A tyrosine on one of the target's helices sat at the centre of this binding site, with glutamates, an aspartate and arginines close by. The target was a bacterial DUF2218 domain-containing protein, and the binder was a helical minibinder of 93 residues.

Target sequence: MPTSTAAVATDRGGRYIKQLCSHFSKKAESVYDESSGHTVFEFGEARMTATDTELRLEVSAADEPLLGRVEYVVADHLERFAARDGLTVEWRRDT

Starting binder: GFSESEKRDLFYYLFYLFSLLLDRGLGEPELYIFEYFGRVLVARNPEASRLFERVLAFAENPESYSAAERRQVRRDARRLFRILHREYGDDFD

Backbone model:
């Protein structure tokens, strides 16, 4: 199953997880706690984990175009919520 | 031509390929697809076309770009993908 990951340097990971999951819950099953989140879209899913210094993202989908869709949706929203911090998401695809 | 749903799928596939490009570059088959579908999606928008040509130049020879030049390519790409998303993407606003 195609999967991508990103590690975003931030000490606000928990805050961003809450913002992302609260927003996605309008159209998808999305749950979170202080340091983790999980969203299931019709087209794929995202898992989010925060430490004091890092927000880790893992996204997956059934095929490459769908993976691109999850990647775009998650990164676009995170970058909008974190505009003041100037965060960018760089996806890495493991083999 | 391509339907609106097909262009949405092509847009997300283009973003997938751009993500792959930044991670490890594109092989010749992926580069051909990136160029072809990128040109399809930007054809009606001169600003998107100009931005895509800059991103495509990077895709053809990423090793020749400095760290500063790669940052500029990422800014150009972000603007490009926001334009394309507005035209073809679906909405999780």
């Amino acid at each position: 199953m195609p999967t991508s990951t990103a590690a975003v340097a931030t000490d606000r990971g928990g805050r961003y997880i809450k913002q992302l999951c609260s927003h996605f819950s309008k159209k998808a099953e999305s749950v979170y706690d202080e340091s983790s989140g999980h969203t299931v879209f019709e087209f794929g899913e995202a898992r989010m984990t925060a430490t004091d210094t890092e927000l880790r993202l893992e996204v997956s989908a059934a095929d490459e175009p769908l993976l691109g869709r999850v990647e775009y949706v998650v990164a676009d929203h995170l970058e909008r919520f974190a505009a003041r911090d100037g965060l960018t998401v760089e996806w890495r695809r493991d083999t | 031509g391509f339907s609106e749903s097909e262009k949405r799928d092509l847009f997300y596939y283009l973003f997938y390929l751009f993500s792959l490009l930044l991670d490890r570059g594109l092989g010749e088959p992926e580069l051909y697809i990136f160029e072809y579908f990128g040109r399809v999606l930007v054809a009606r928008n001169p600003e998107a076309s100009r931005l895509f040509e800059r991103v495509l130049a990077f895709a053809e020879n990423p090793e020749s770009y400095s760290a500063a030049e790669r940052r500029q390519v990422r800014r150009d790409a972000r603007r490009l993908f926001r334009i394309l998303h507005r035209e073809y993407g679906d909405d999780f606003d």

That tyrosine was Tyr72. The binder's first helix lay against it and ran past target residues Glu64 to Glu71, reaching the target's tail at Arg92 and Arg93. The binder's fourth helix also touched Tyr72, and its own tail extended to target Lys27 and a cluster of aromatic residues.

All structures and outcomes here were computed, and none was confirmed by experiment. Each round made one edit to the template, meaning the best design up to that point.

## Round 1: F15Y

The F15Y variant looked like a better binder than the template in the prediction. Binder Phe15, in the first helix, had packed against target Glu71 and Tyr72. Tyrosine kept both contacts and added Gly68. Glycine has no side chain and leaves room on a helix surface, which the slightly longer tyrosine may have filled. The edit was carried forward.

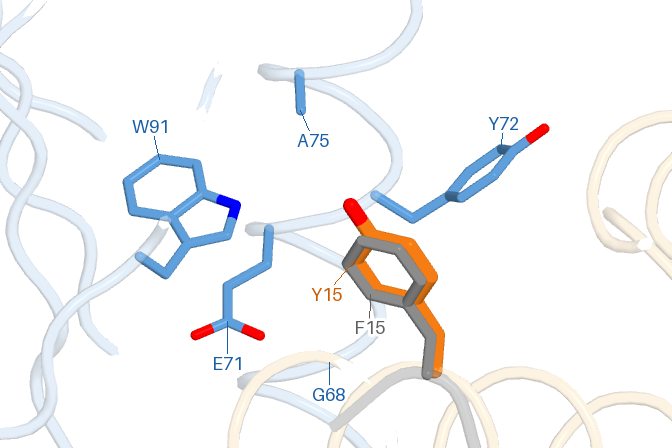
F15Y is shown with target Gly68, Glu71 and Tyr72; in the close-ups the old side chain is gray, the new one orange and the target's residues blue. Throughout, dashed lines are the polar contacts of just the one model drawn; the text follows the consensus of the predictions, so the two can differ.

## Round 2: Y13M

With Y13M, the binder was expected to hold the target less avidly than the template did. Tyr13, also in the first helix, had rested on target Glu64 and Pro65, whereas methionine reached only the proline. A broad, flat ring could apparently cover two neighbours where a narrow, flexible chain covered one. Tyr13 stayed.

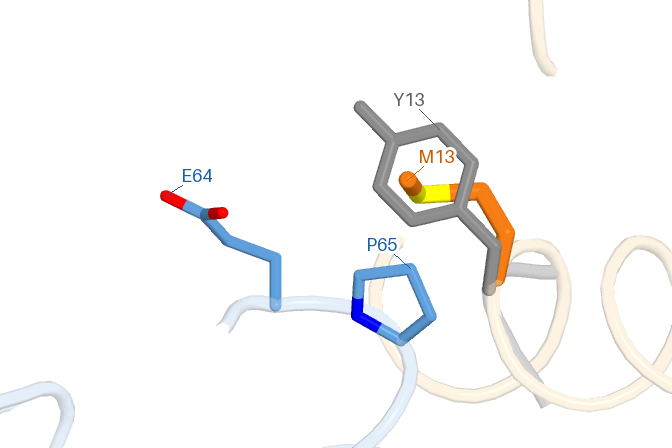
Y13M is shown with target Glu64 and Pro65.

## Round 3: L20F

The predicted call on L20F was reduced binding. Leu20, late in the first helix, packed against target Arg93, and so did phenylalanine. Binder Ser19 even gained a contact with target Trp91. These contacts did not explain the loss, although a rigid, bulky ring may have been awkward to accommodate here. The template kept leucine.

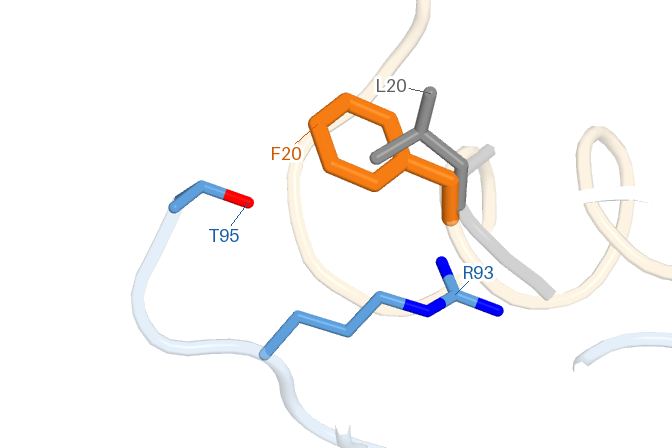
L20F is shown with target Arg93 and Thr95.

## Round 4: S19D

The S19D variant was predicted to show far weaker binding than the template. Ser19, in the first helix, had formed hydrogen bonds with target Glu71 and Arg93. Aspartate lost both and pressed its negative charge against Glu71. Serine can donate a hydrogen bond to a carboxylate, but a charged aspartate cannot, so the edit probably traded attraction for repulsion. It was discarded.

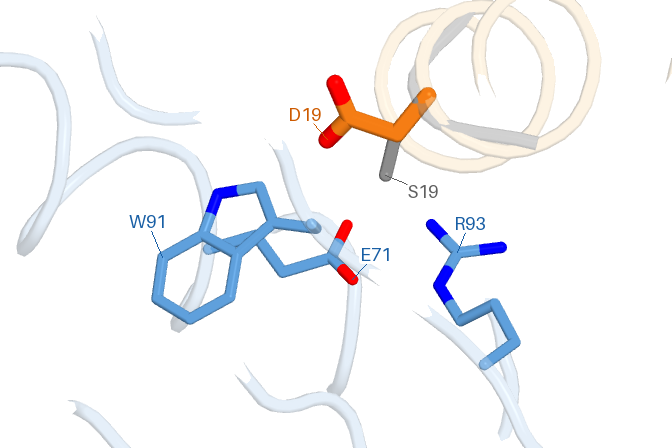
S19D is shown with target Glu71, Trp91 and Arg93.

## Round 5: F81Q

In the model, the F81Q variant looked like a far worse binder than the template. Phe81, in the fourth helix, only grazed target Tyr72, as did glutamine, so direct contact offered no explanation. Elsewhere, binder Ser19 lost its hydrogen bond to target Arg93, and binder Arg24 lost one to that residue's backbone. The phenylalanine may have supported the binder's own packing and so held the first helix in position. It was retained.

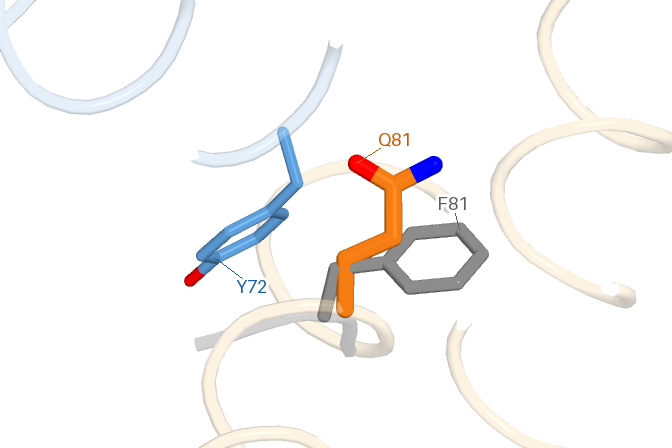
F81Q is shown with target Tyr72.

## Round 6: S19N

The binder with S19N was expected to bind more avidly than the template. Asparagine kept serine's hydrogen bond to target Glu71, gave up the one to Arg93 and packed against Trp91. At the binder's far end, Asp93 gained a hydrogen bond to target His77.

The comparison with round 4 was instructive. Asparagine and aspartate are almost the same size, but the amide is neutral and can donate hydrogen bonds, which probably suited a position facing a glutamate. S19N joined F15Y in the template.

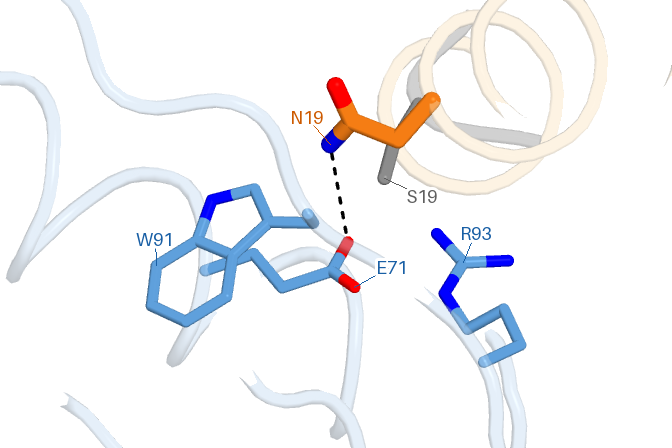
S19N is shown with target Glu71, Trp91 and Arg93.

## Round 7: D91E

For D91E, the prediction was essentially no change in binding. Asp91, in the binder's tail, had used its backbone to form a hydrogen bond with target Lys27. The longer glutamate hardly met that lysine, and the bond from binder Asp93 to target His77 also disappeared. Neither bond seemed to contribute much, as is common for exposed polar contacts that compete with water. The template was unchanged.

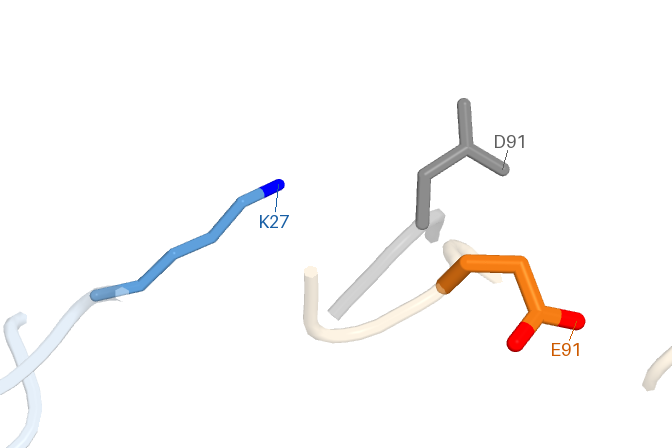
D91E is shown with target Lys27.

## Round 8: Y15R

The Y15R variant was expected to show far weaker binding than the template. Tyr15 had covered target Gly68, Glu71 and Tyr72. With arginine, the complex could not be modelled reliably, so there were no new contacts to interpret. Phenylalanine and tyrosine had both settled here, suggesting that an aromatic ring mattered more than a positive charge near Glu71. Tyr15 remained.

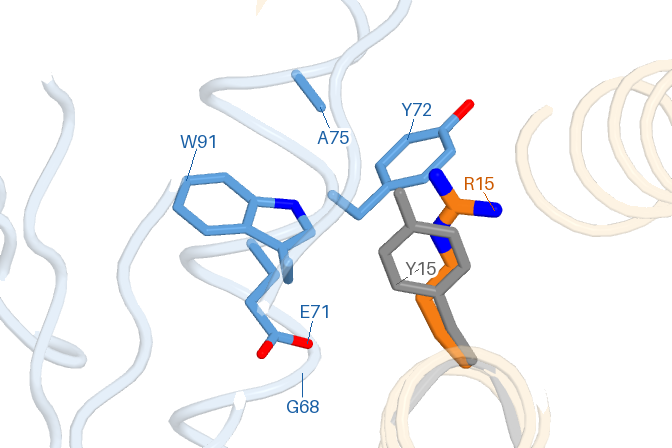
Y15R is shown with target Gly68, Glu71 and Tyr72.

## Round 9: D9R

By prediction, the D9R variant looked like a better binder than the template. Asp9, early in the first helix, had only brushed target Pro65. Arginine packed against the proline and formed a salt bridge with target Asp63. Its length and charge probably both helped, since it replaced a short acid with a long base at an acidic edge of the site. The template now carried D9R, F15Y and S19N.

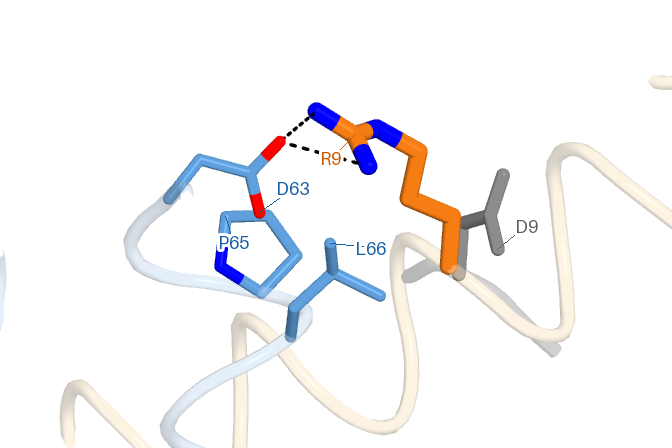
D9R is shown with target Asp63, Pro65 and Leu66.

## Round 10: Y13N

With Y13N, the binder was predicted to bind less avidly than the template. Asparagine kept tyrosine's contact with target Pro65 but lost Glu64, just as methionine had. One replacement was polar and the other hydrophobic, so the likely common cause was the missing ring and the surface it had covered. Tyr13 stayed again.

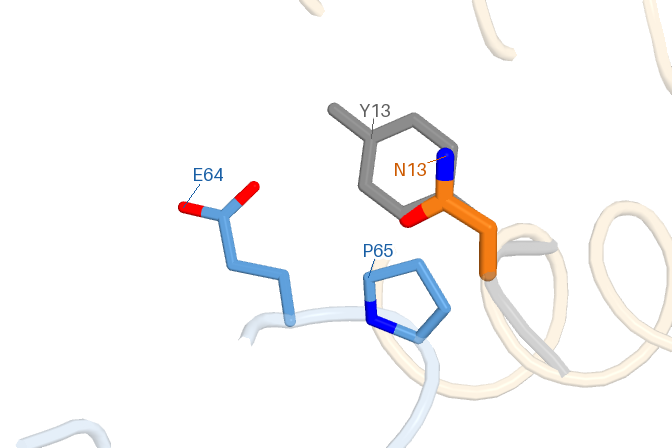
Y13N is shown with target Glu64 and Pro65.

## Round 11: L20T

The computed call on L20T was no appreciable effect on binding. Where leucine had packed against target Arg93, threonine formed a hydrogen bond with it. Meanwhile, binder Arg24 lost its bond to the backbone of the same residue. The gain and the losses may have cancelled, and the edit was not adopted.

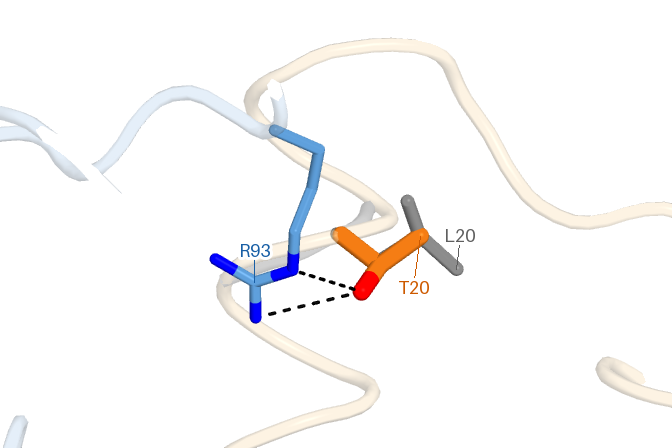
L20T is shown with target Arg93.

## Round 12: F92Y

The F92Y variant was predicted to bind on par with the template. Phe92, in the binder's tail, lay among target Phe24, Lys27, Phe41, Phe43 and Val73. Tyrosine kept all of these contacts except Phe24, and its hydroxyl made no new hydrogen bond to the target. This mostly hydrophobic patch appeared to accept either ring, and phenylalanine was kept.

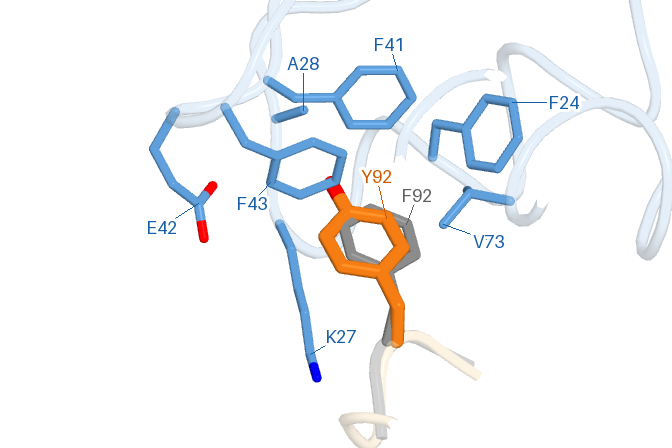
F92Y is shown with target Phe24, Lys27, Phe41, Phe43 and Val73.

## Round 13: V40F

The V40F variant looked neither better nor worse than the template in predicted binding. Position 40 lay in the binder's second helix, where neither valine nor phenylalanine made a lasting contact with the target. The extra hydrophobic surface evidently had no partner across the interface. Valine stayed.

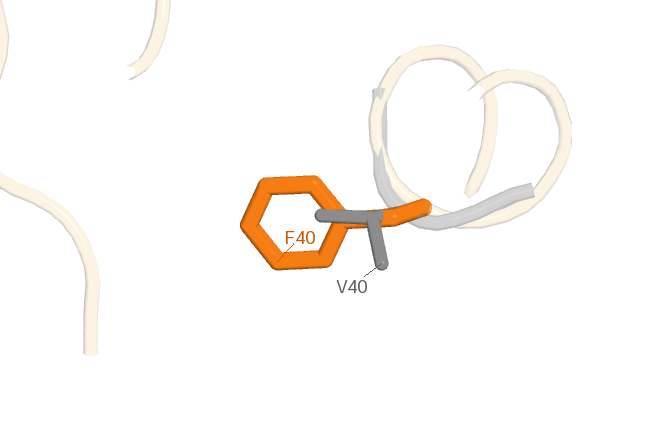
V40F is shown with no target residue near enough to draw.

## Round 14: K7L

The binder with K7L was expected to bind about as avidly as the template. Although Lys7 belonged to the first helix, it had no consistent contact with the target, and leucine found none either. Removing a charge that engaged no target residue seemed to matter little. Lysine was left in place.

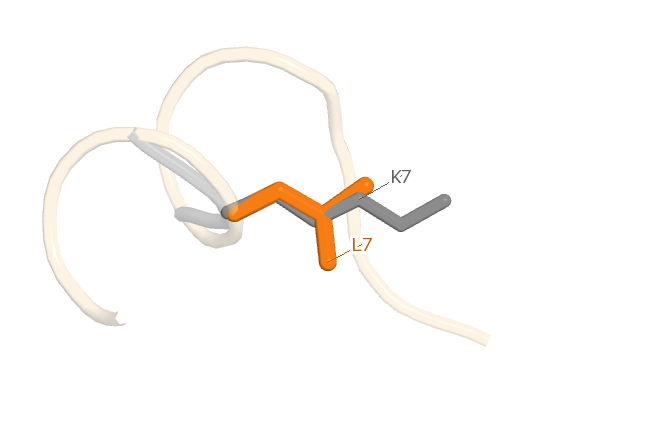
K7L is shown with no target residue near enough to draw.

## Round 15: L20M

For L20M, the predicted call was unchanged binding. Methionine made only glancing contact with target Arg93, where leucine had packed against it. Together with threonine, this suggested that close packing at position 20 was dispensable. Of the three replacements, only the aromatic one had been penalized. Leu20 remained.

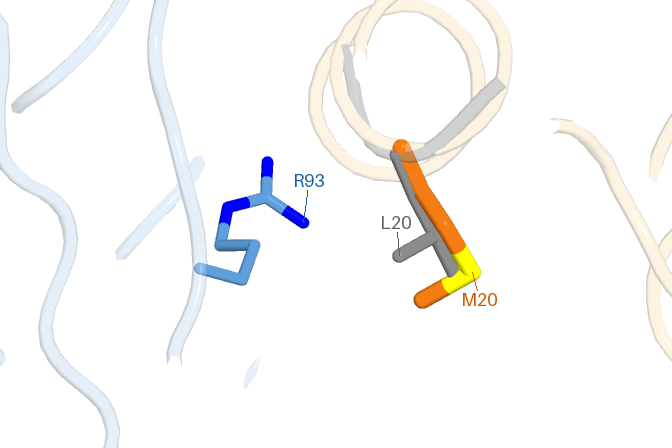
L20M is shown with target Arg93.

## Round 16: F11L

The F11L variant was expected to show binding on par with the template. Phe11, in the first helix, had packed against target Tyr72, and leucine had no stable target contact. Binder Tyr12, Tyr15 and His85 also met Tyr72 in the template, which may have made this ring redundant. The edit was not carried forward.

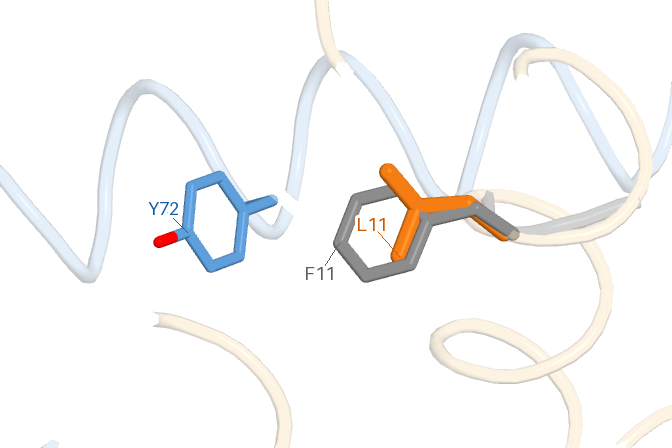
F11L is shown with target Tyr72.

## Round 17: F92L

In the prediction, the F92L variant looked about as good a binder as the template. Leucine retained the contact with target Lys27 but lost Phe24, Phe41, Phe43 and Val73, and binder Asp91 lost its backbone hydrogen bond to Lys27. That so much could go without a penalty suggested that the tail contributed less than its snug fit implied. Phe92 was kept.

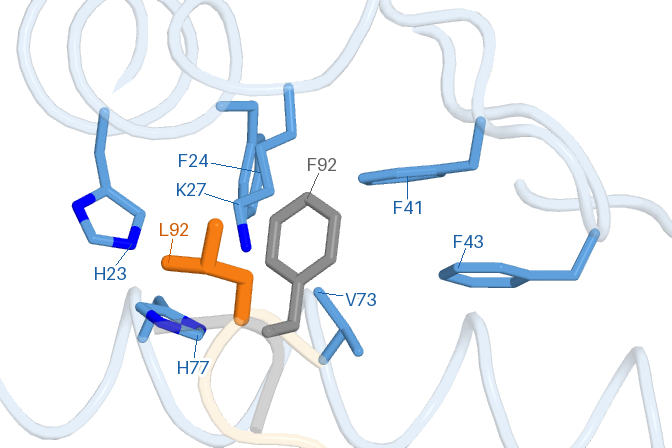
F92L is shown with target Phe24, Lys27, Phe41, Phe43 and Val73.

## The resulting design

The best design was the template from round 9, carrying D9R, F15Y and S19N, all in the first helix. It was predicted to bind far better than the starting binder, and its interface was modelled with confidence.

Final binder: GFSESEKRRLFYYLYYLFNLLLDRGLGEPELYIFEYFGRVLVARNPEASRLFERVLAFAENPESYSAAERRQVRRDARRLFRILHREYGDDFD

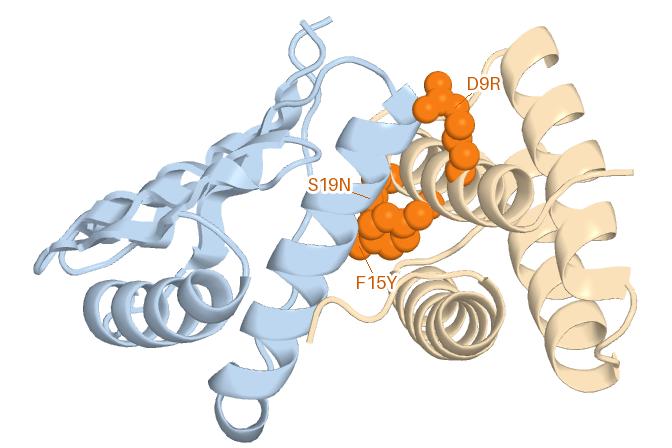
The whole final complex is shown with the target in pale blue, the binder in pale orange and the side chains that differ from the start as orange spheres.

## What the target wanted

The predictions favored an interface carried by the binder's first helix. They preferred a long, positive side chain at position 9, beside target Asp63 and Pro65, and a tyrosine at 13, spanning Glu64 and Pro65. Position 15 did best with tyrosine over Gly68, Glu71 and Tyr72, and position 19 with a neutral hydrogen-bond donor, asparagine, against Glu71 and Trp91. Binder Tyr12, Tyr16 and Asp23 also lined the interface, but were never edited, so their importance remained untested.

Binder positions 7, 11, 40, 91 and 92 tolerated the edits tried, and position 20 accepted threonine and methionine. The changes to avoid, according to the predictions, were a negative charge at 19, arginine at 15, loss of the ring at 13, phenylalanine at 20, and a polar glutamine in place of Phe81, a residue that seemed to matter despite scarcely reaching the target.